The target is a bacterial YokE-like PH domain-containing protein.

Target sequence: MNEQKLEKQRQNLVERGVLSPDEKLYGSSTINYTEKLVGRIETWNQGGVAIFTDRQVILTKGFSCEYIHIPYSCIKELGKCNQGFFPIGMVITYENRESGEIVTEKISLGKRKKWLQIISEKTGL

Starting minibinder sequence: GLRFEYFSVMTPLSDSPFTAEEIAEIEAVRDQLVADVRREVEANAEQLLEKNPSGRFSRQFNMQLYADDGKVKFLRVTITAVEIN

A model of the two together, with the target as the first chain:
């Protein structure tokens, strides 16, 4: 994504109240995310987006227009996983600040190495 | 109230054939996903229709079946809800 397209995306997200006016956008990726495991069948939903900023990872899922905000300070664990036999998934474990619950998200995405490196740098994990 | 019809399409994404047992397991999971989509759509129907008055809502899922021989078999499930007038 070139610099002009990235800034336009950032401005659109700021206008919608998703990002703060001074928040820096690193990029976004379409994602698959885990839906359920039943017996020997794992199901992943194809309808997600991950947004990476200087402050947080933001996820969208399903029919919801809601944004799941994951500040780097809330991330407790970071790992890799497979989607089937493809080594394209990551595992993010974080504390939900509203509920205090520990939540684990399994997502798959392109350029996994880049995004893992960014999260690792921001979190020290 | 608001009423919807639901249907699903399953598309194999790998060349490996499914056994009869595997098909039965896949169809059971597909039925669970249809029930989940029905629950979400009916719980949020008015909001969804305000955003998309066409009354047609779809979700796609990737299924990975971990077969007994160590193969991973893939298929896509598309579940669609359509408002009934």
């Amino acid at each position: 994504m070139n610099e002009q397209k990235l800034e336009k995306q950032r401005q659109n997200l700021v206008e919608r109240g998703v990002l703060s006016p001074d928040e820096k956008l690193y990029g976004s990726s379409t994602i698959n995310y885990t839906e359920k495991l039943v017996g020997r069948i794992e199901t992943w939903n194809q309808g997600g987006v991950a947004i990476f900023t200087d402050r947080q990872v933001i996820l969208t899922k399903g029919f919801s227009c809601e944004y799941i905000h994951i500040p780097y300070s809330c991330i407790k664990e970071l790992g890799k996983c497979n989607q089937g036999f493809f080594p394209i998934g990551m595992v993010i474990t974080y504390e939900n600040r509203e509920s205090g619950e520990i939540v684990t998200e399994k997502i798959s995405l392109g350029k996994r190495k880049k995004w893992l490196q960014i999260i690792s740098e921001k979190t020290g994990l | 109230g608001l009423r919807f019809e639901y249907f699903s399409v399953m598309t194999p994404l790998s060349d490996s054939p499914f056994t009869a047992e595997e098909i039965a397991e896949i169809e059971a999971v597909r039925d669970q996903l249809v029930a989940d989509v029905r629950r979400e759509v009916e719980a949020n129907a008015e909001q969804l229709l305000e955003k998309n008055p066409s009354g047609r809502f779809s979700r796609q899922f990737n299924m990975q079946l971990y077969a007994d021989d160590g193969k991973v078999k893939f298929l896509r499930v598309t579940i669609t809800a359509v408002e009934i007038n």

Every structure and ranking here is a prediction drawn from a modeled interface, not a measurement.

The starting design is the first template, on which substitutions are made and against which they are judged. Leu48Asn/Leu65Ser replaces two binder leucines: Leu48 in helix 1, which rests on target Phe63, and Leu65 in strand 2, which rests on target Ile41. The variant ranks far lower, and no reliable bound arrangement emerges. Small polar side chains probably cover these hydrophobic spots poorly, though the two effects cannot be separated.

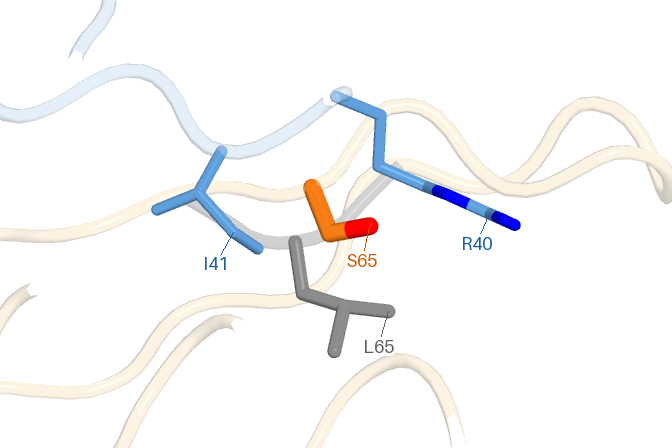
Leu65Ser beside target Arg40 and Ile41, with the old side chain in gray, the new one in orange and target residues in blue. The close-ups each come from a single predicted structure, whose polar contacts are dashed; the discussion ignores those that don't recur across predictions.

Val29Leu enlarges a helix 1 residue that sits against target Val38 and Ile41. It ranks lower than the template. Leucine keeps both partners and also reaches target Thr43, so the contacts alone do not explain the drop; the space may simply suit the more compact valine.

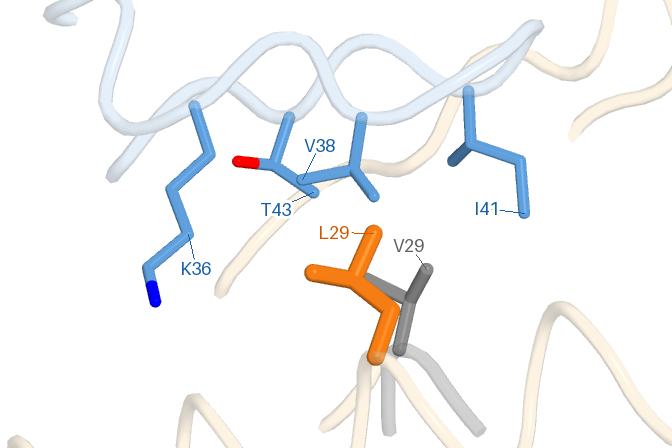
Val29Leu with target Lys36, Val38, Ile41 and Thr43.

Gln64Ala/Tyr66Arg alters strand 2, which pairs with the target through backbone hydrogen bonds. The Gln64 side chain hydrogen-bonds to target Trp44 and touches Gly84, while Tyr66 lies against target Arg40 and hydrogen-bonds to Glu42. This pair ranks much lower. The backbone pairing survives, Ala64 touches target Trp44, and both new residues reach target Phe85, but the two side-chain hydrogen bonds are gone. That loss may contribute, as may placing a positive charge near target Arg40.

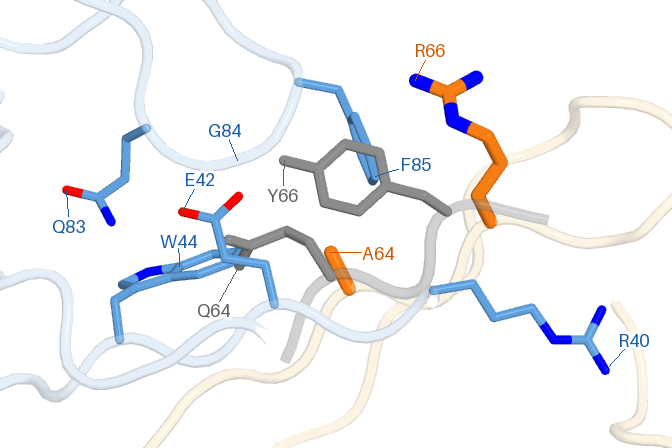
Gln64Ala/Tyr66Arg among target Arg40, Glu42, Trp44, Gln83, Gly84 and Phe85.

Leu48Trp/Leu65Phe puts aromatic rings in place of the leucines that contact target Phe63 and Ile41. The result ranks far below the template, and the binder cannot be placed with confidence. Since both a polar pair and a bulky hydrophobic pair fare badly, at least one of these positions seems to need something close to leucine in size and character.

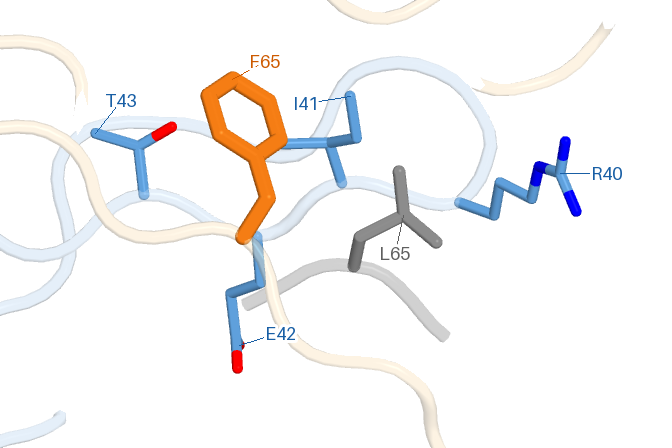
Leu65Phe, overlaid on the template's pose, near target Arg40, Ile41, Glu42 and Thr43.

In strand 2, binder Arg59 lies against Gly62 and Phe63 of a target loop. Substituting it alone, as Arg59Phe, gives a variant that ranks far lower and has no dependable docked structure. A rigid ring may be unable to stand in for arginine's flexible chain and charged, hydrogen-bonding tip.

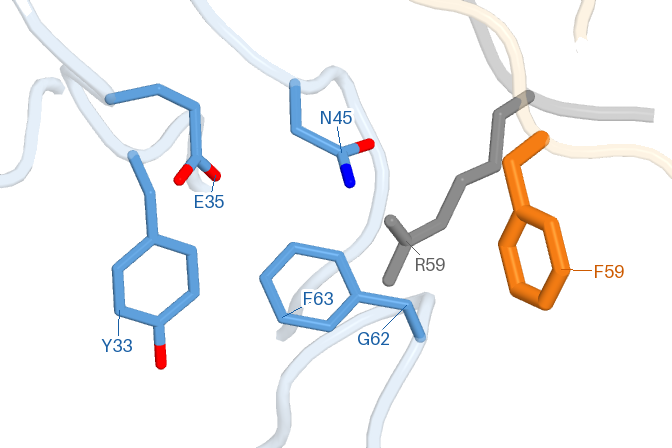
Arg59Phe with target Tyr33, Glu35, Asn45, Gly62 and Phe63.

Arg59Ile offers the same target residues, Gly62 and Phe63, a short, branched side chain. This too ranks far lower, leaving the binding geometry unresolved. Hydrophobicity is apparently not enough at this position, which suggests that arginine's reach or polarity matters.

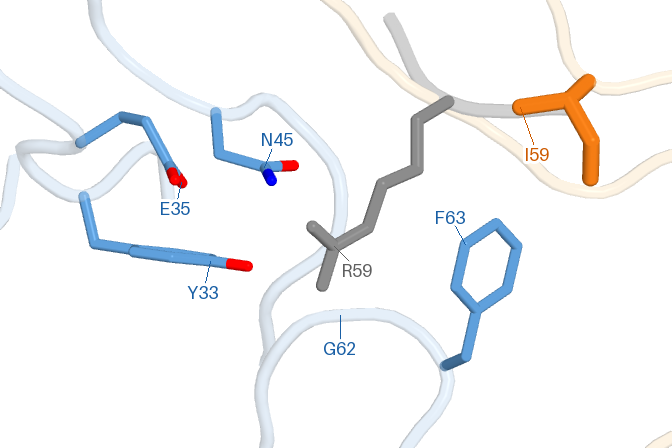
Arg59Ile, superimposed on the template's pose, with target Tyr33, Glu35, Asn45, Gly62 and Phe63.

Phe57Ile changes another strand 2 residue that leans on target Phe63. The ranking is essentially unchanged. Ile57 makes no lasting contact with the target, so the original ring contact looks dispensable, perhaps because several other binder residues also surround Phe63. The template keeps Phe57.

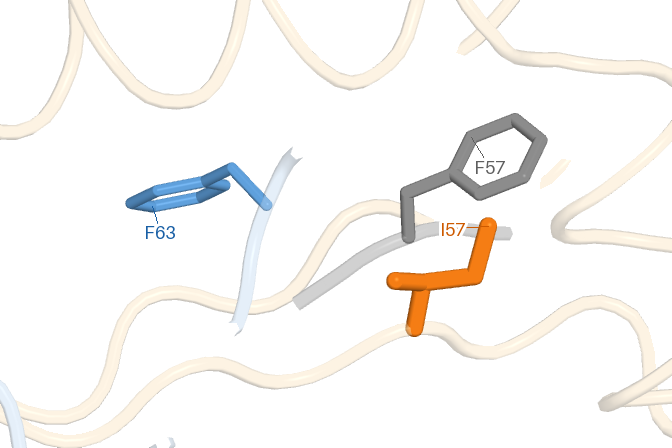
Phe57Ile and target Phe63.

Gln32Leu acts on a helix 1 residue that only grazes target Lys36 and Val38. It ranks about level with the template and is not adopted. Leucine does settle against Lys36, but an added contact at the rim of the interface seems to count for little.

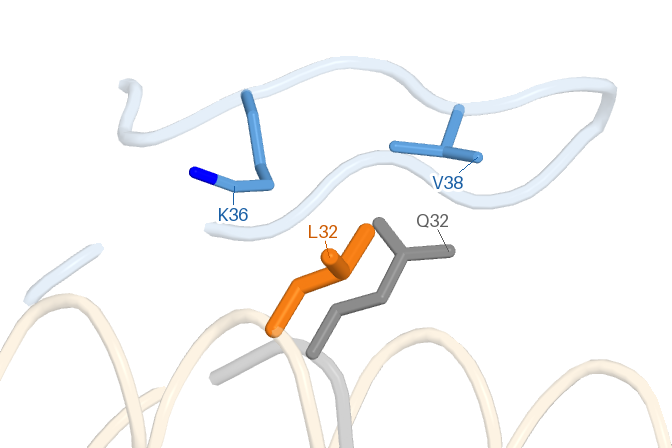
Gln32Leu next to target Lys36 and Val38.

Asn62Leu falls in strand 2, where the asparagine pairs its backbone with target Trp44 and touches target Gln46. The variant ranks higher and becomes the template. Leu62 preserves the backbone pairing and now rests against target Gln83 instead of Gln46. A likely explanation is that leucine covers the nonpolar part of that glutamine's side chain; it is also generally more at home in a strand than asparagine is.

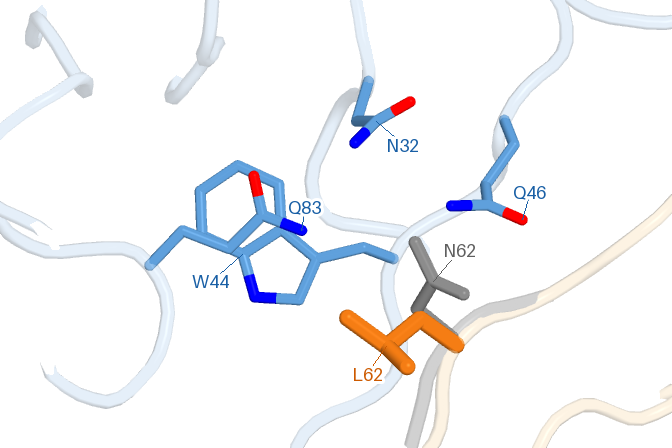
Asn62Leu with target Asn32, Trp44, Gln46 and Gln83.

With Leu62 now in place, Ile26Val trims a helix 1 residue that just brushes target Ile41. The rank hardly moves. Valine makes the same marginal contact, suggesting that the extra methyl group does little, and the template stays as it is.

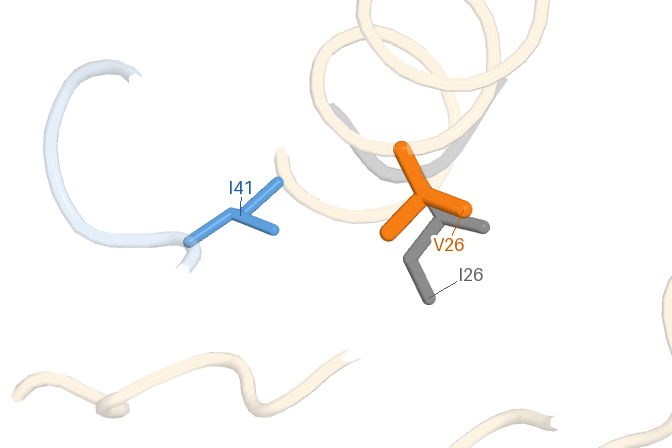
Ile26Val near target Ile41.

Phe57Ile/Arg59Ile combines two earlier substitutions. In the current template, Phe57 touches target Phe63, while Arg59 contacts target Asn45, Gly47, Gly62 and Phe63 and hydrogen-bonds to the Gly62 backbone. The combination ranks far lower, with no trustworthy model of the complex. The single substitutions on the earlier template point to the loss of arginine as the main cause, and an isoleucine side chain cannot supply its hydrogen bond.

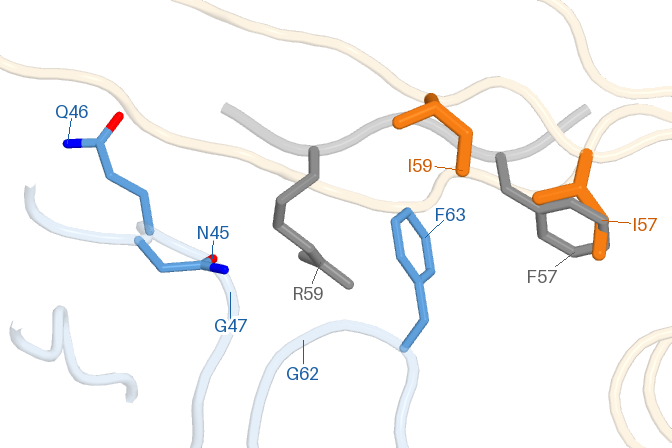
Phe57Ile/Arg59Ile, overlaid on the template's pose, with target Asn45, Gln46, Gly47, Gly62 and Phe63.

Arg59Tyr/Leu65Tyr replaces that same arginine along with the leucine on target Ile41. This variant ranks lower. Tyr59 retains only the contact with target Phe63, whereas Tyr65 touches both target Arg40 and Ile41. Although a few contacts appear elsewhere, binder Glu25 loses its salt bridge to target Arg40, and binder Glu40 loses its hydrogen bonds to the backbone of target Phe63 and Ser64. These polar losses plausibly outweigh the added packing. Why the drop is milder than with Arg59Phe is unclear.

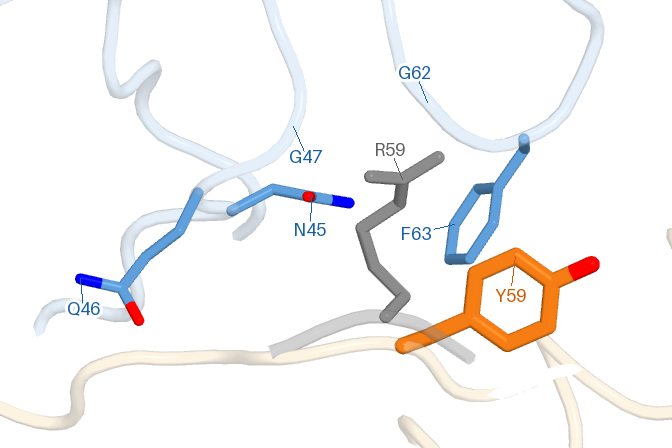
Arg59Tyr with target Asn45, Gln46, Gly47, Gly62 and Phe63.

Asp36Ala/Leu62Tyr removes a helix 1 charge that forms a salt bridge with target Lys36 but also lies near the like-charged target Glu35, and it enlarges the leucine on target Gln83. Together the substitutions rank lower than the template. Ala36 has no stable partner. Tyr62 keeps its backbone pairing but leaves Gln83 for target Asn32 and Gln46, hydrogen-bonding to the latter, and the contacts of binder Arg59 rearrange. Either the lost salt bridge or the lost Gln83 contact could be responsible; new hydrogen bonds do not guarantee a higher rank.

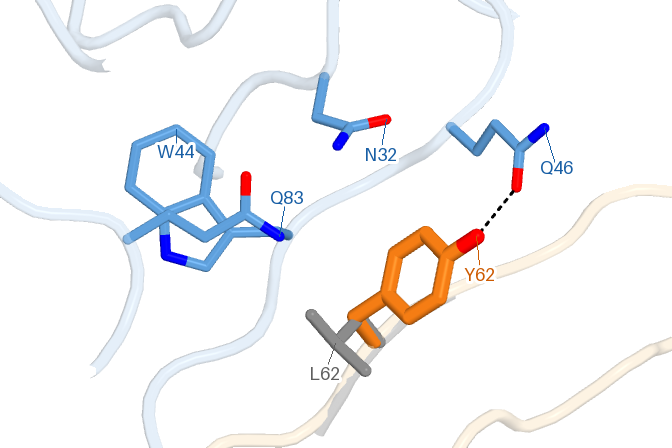
Leu62Tyr with target Asn32, Trp44, Gln46 and Gln83.

Phe61Asn/Leu62Thr makes two neighbors in strand 2 smaller and more polar. Phe61 spans target Glu35, Thr43 and Asn45, and Leu62 meets target Gln83. The variant ranks much lower. Asn61 reaches only Asn45, Thr62 keeps just its backbone pairing, and binder Arg59 loses hold of target Gly47 and Gly62. The paired strand probably needs side-chain packing to support it, although neither substitution can be blamed alone.

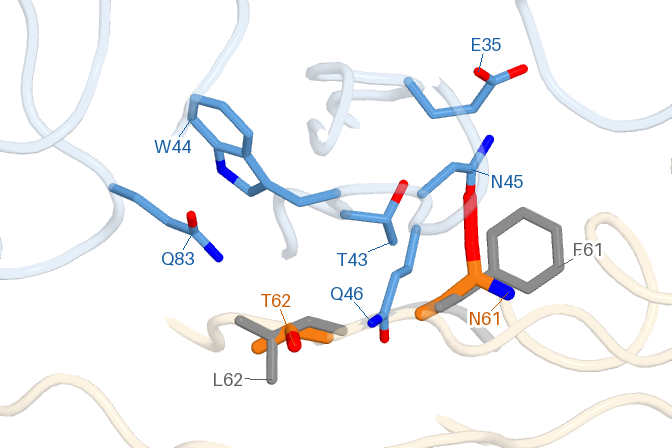
Phe61Asn/Leu62Thr among target Glu35, Thr43, Trp44, Asn45, Gln46 and Gln83.

Ile26Val/Gln64Ile couples the trim near target Ile41 with a change in strand 2. In this template, Gln64 lies against target Trp44 and Gln83 and hydrogen-bonds to target Glu42, Trp44 and the Gly84 backbone. The pair ranks higher, and both substitutions enter the template. Ile64 gives up the side-chain hydrogen bonds, keeps the backbone pairing with Glu42, and nestles against Trp44, Gln83 and Gly84, while Val26 now sits on Ile41.

Because Ile26Val alone makes little difference, Gln64Ile probably drives the gain, though the two may cooperate. Isoleucine favors strands and can cover the tryptophan without the cost of stripping water from an amide. The alanine tried earlier offers much less surface, but its effect is entangled with that of Tyr66Arg.

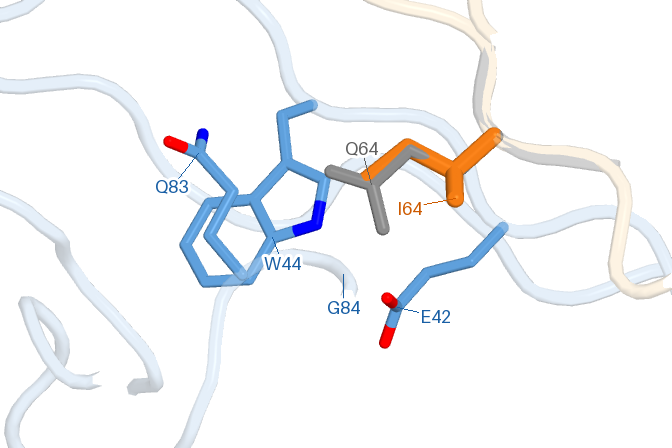
Gln64Ile with target Glu42, Trp44, Gln83 and Gly84.

Val77Leu changes a strand 3 residue that has no persistent contact with the target. It ranks about the same as the template and is not carried forward. Leucine likewise stays clear of the interface, and the small shifts elsewhere, with binder Leu33 gaining target Glu35 and binder Met63 losing target Ile41, appear to have little net effect.

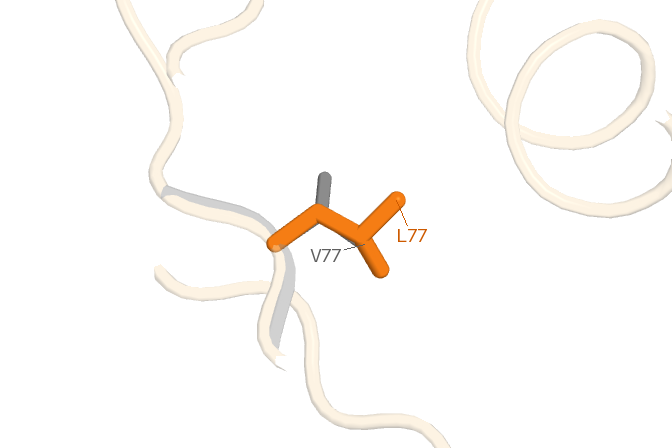
Val77Leu, with no target residue close enough to be drawn.

The best design overall carries Ile26Val/Asn62Leu/Gln64Ile. It ranks far higher than the starting design, and its interface is predicted with confidence.

Final sequence: GLRFEYFSVMTPLSDSPFTAEEIAEVEAVRDQLVADVRREVEANAEQLLEKNPSGRFSRQFLMILYADDGKVKFLRVTITAVEIN

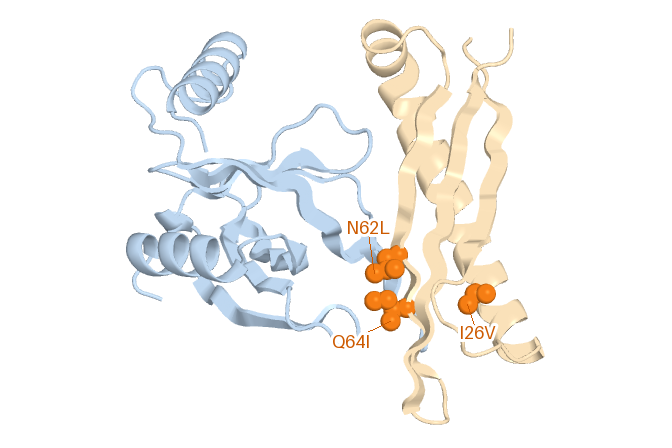
The whole final complex, with the target in pale blue, the binder in pale orange and the side chains that differ from the start as orange spheres.

For this target, the predictions favor a binder strand whose positions 60, 62, 64 and 66 pair through the backbone with target Gln46, Trp44, Glu42 and Arg40, respectively. On that strand they favor medium-sized aliphatic side chains at 62 and 64, leucine and isoleucine, facing the target patch around Trp44 and Gln83. The best design also keeps Phe61 over target Glu35 and Asn45, and Tyr66 hydrogen-bonded to target Glu42. The clearest single preference is for arginine at 59, long and polar enough to engage the target loop at Gly62.

Around the strand, the favored design covers target Ile41 with binder Val26, Val29, Met63 and Leu65, target Phe63 with binder Val41 and Leu48, and the target loop from Gly84 to Phe86 with binder Val72 and Phe74. Acidic residues complete the modeled interface: binder Glu25 and Asp68 pair with target Arg40, binder Asp36 with target Lys36, and binder Glu40 with the target backbone at Phe63 and Ser64. Many of these roles rest on modeled contacts alone, while binder positions 26, 32, 57 and 77 tolerate the substitutions tried.

The predictions argue against a ring or a short hydrophobic residue at 59, and against enlarging Val29 to leucine. Less certainly, since the evidence comes from paired substitutions, they also disfavor polar or aromatic replacements for Leu48 and Leu65, small polar residues at 61 and 62, alanine at 36 with tyrosine at 62, and alanine at 64 with arginine at 66.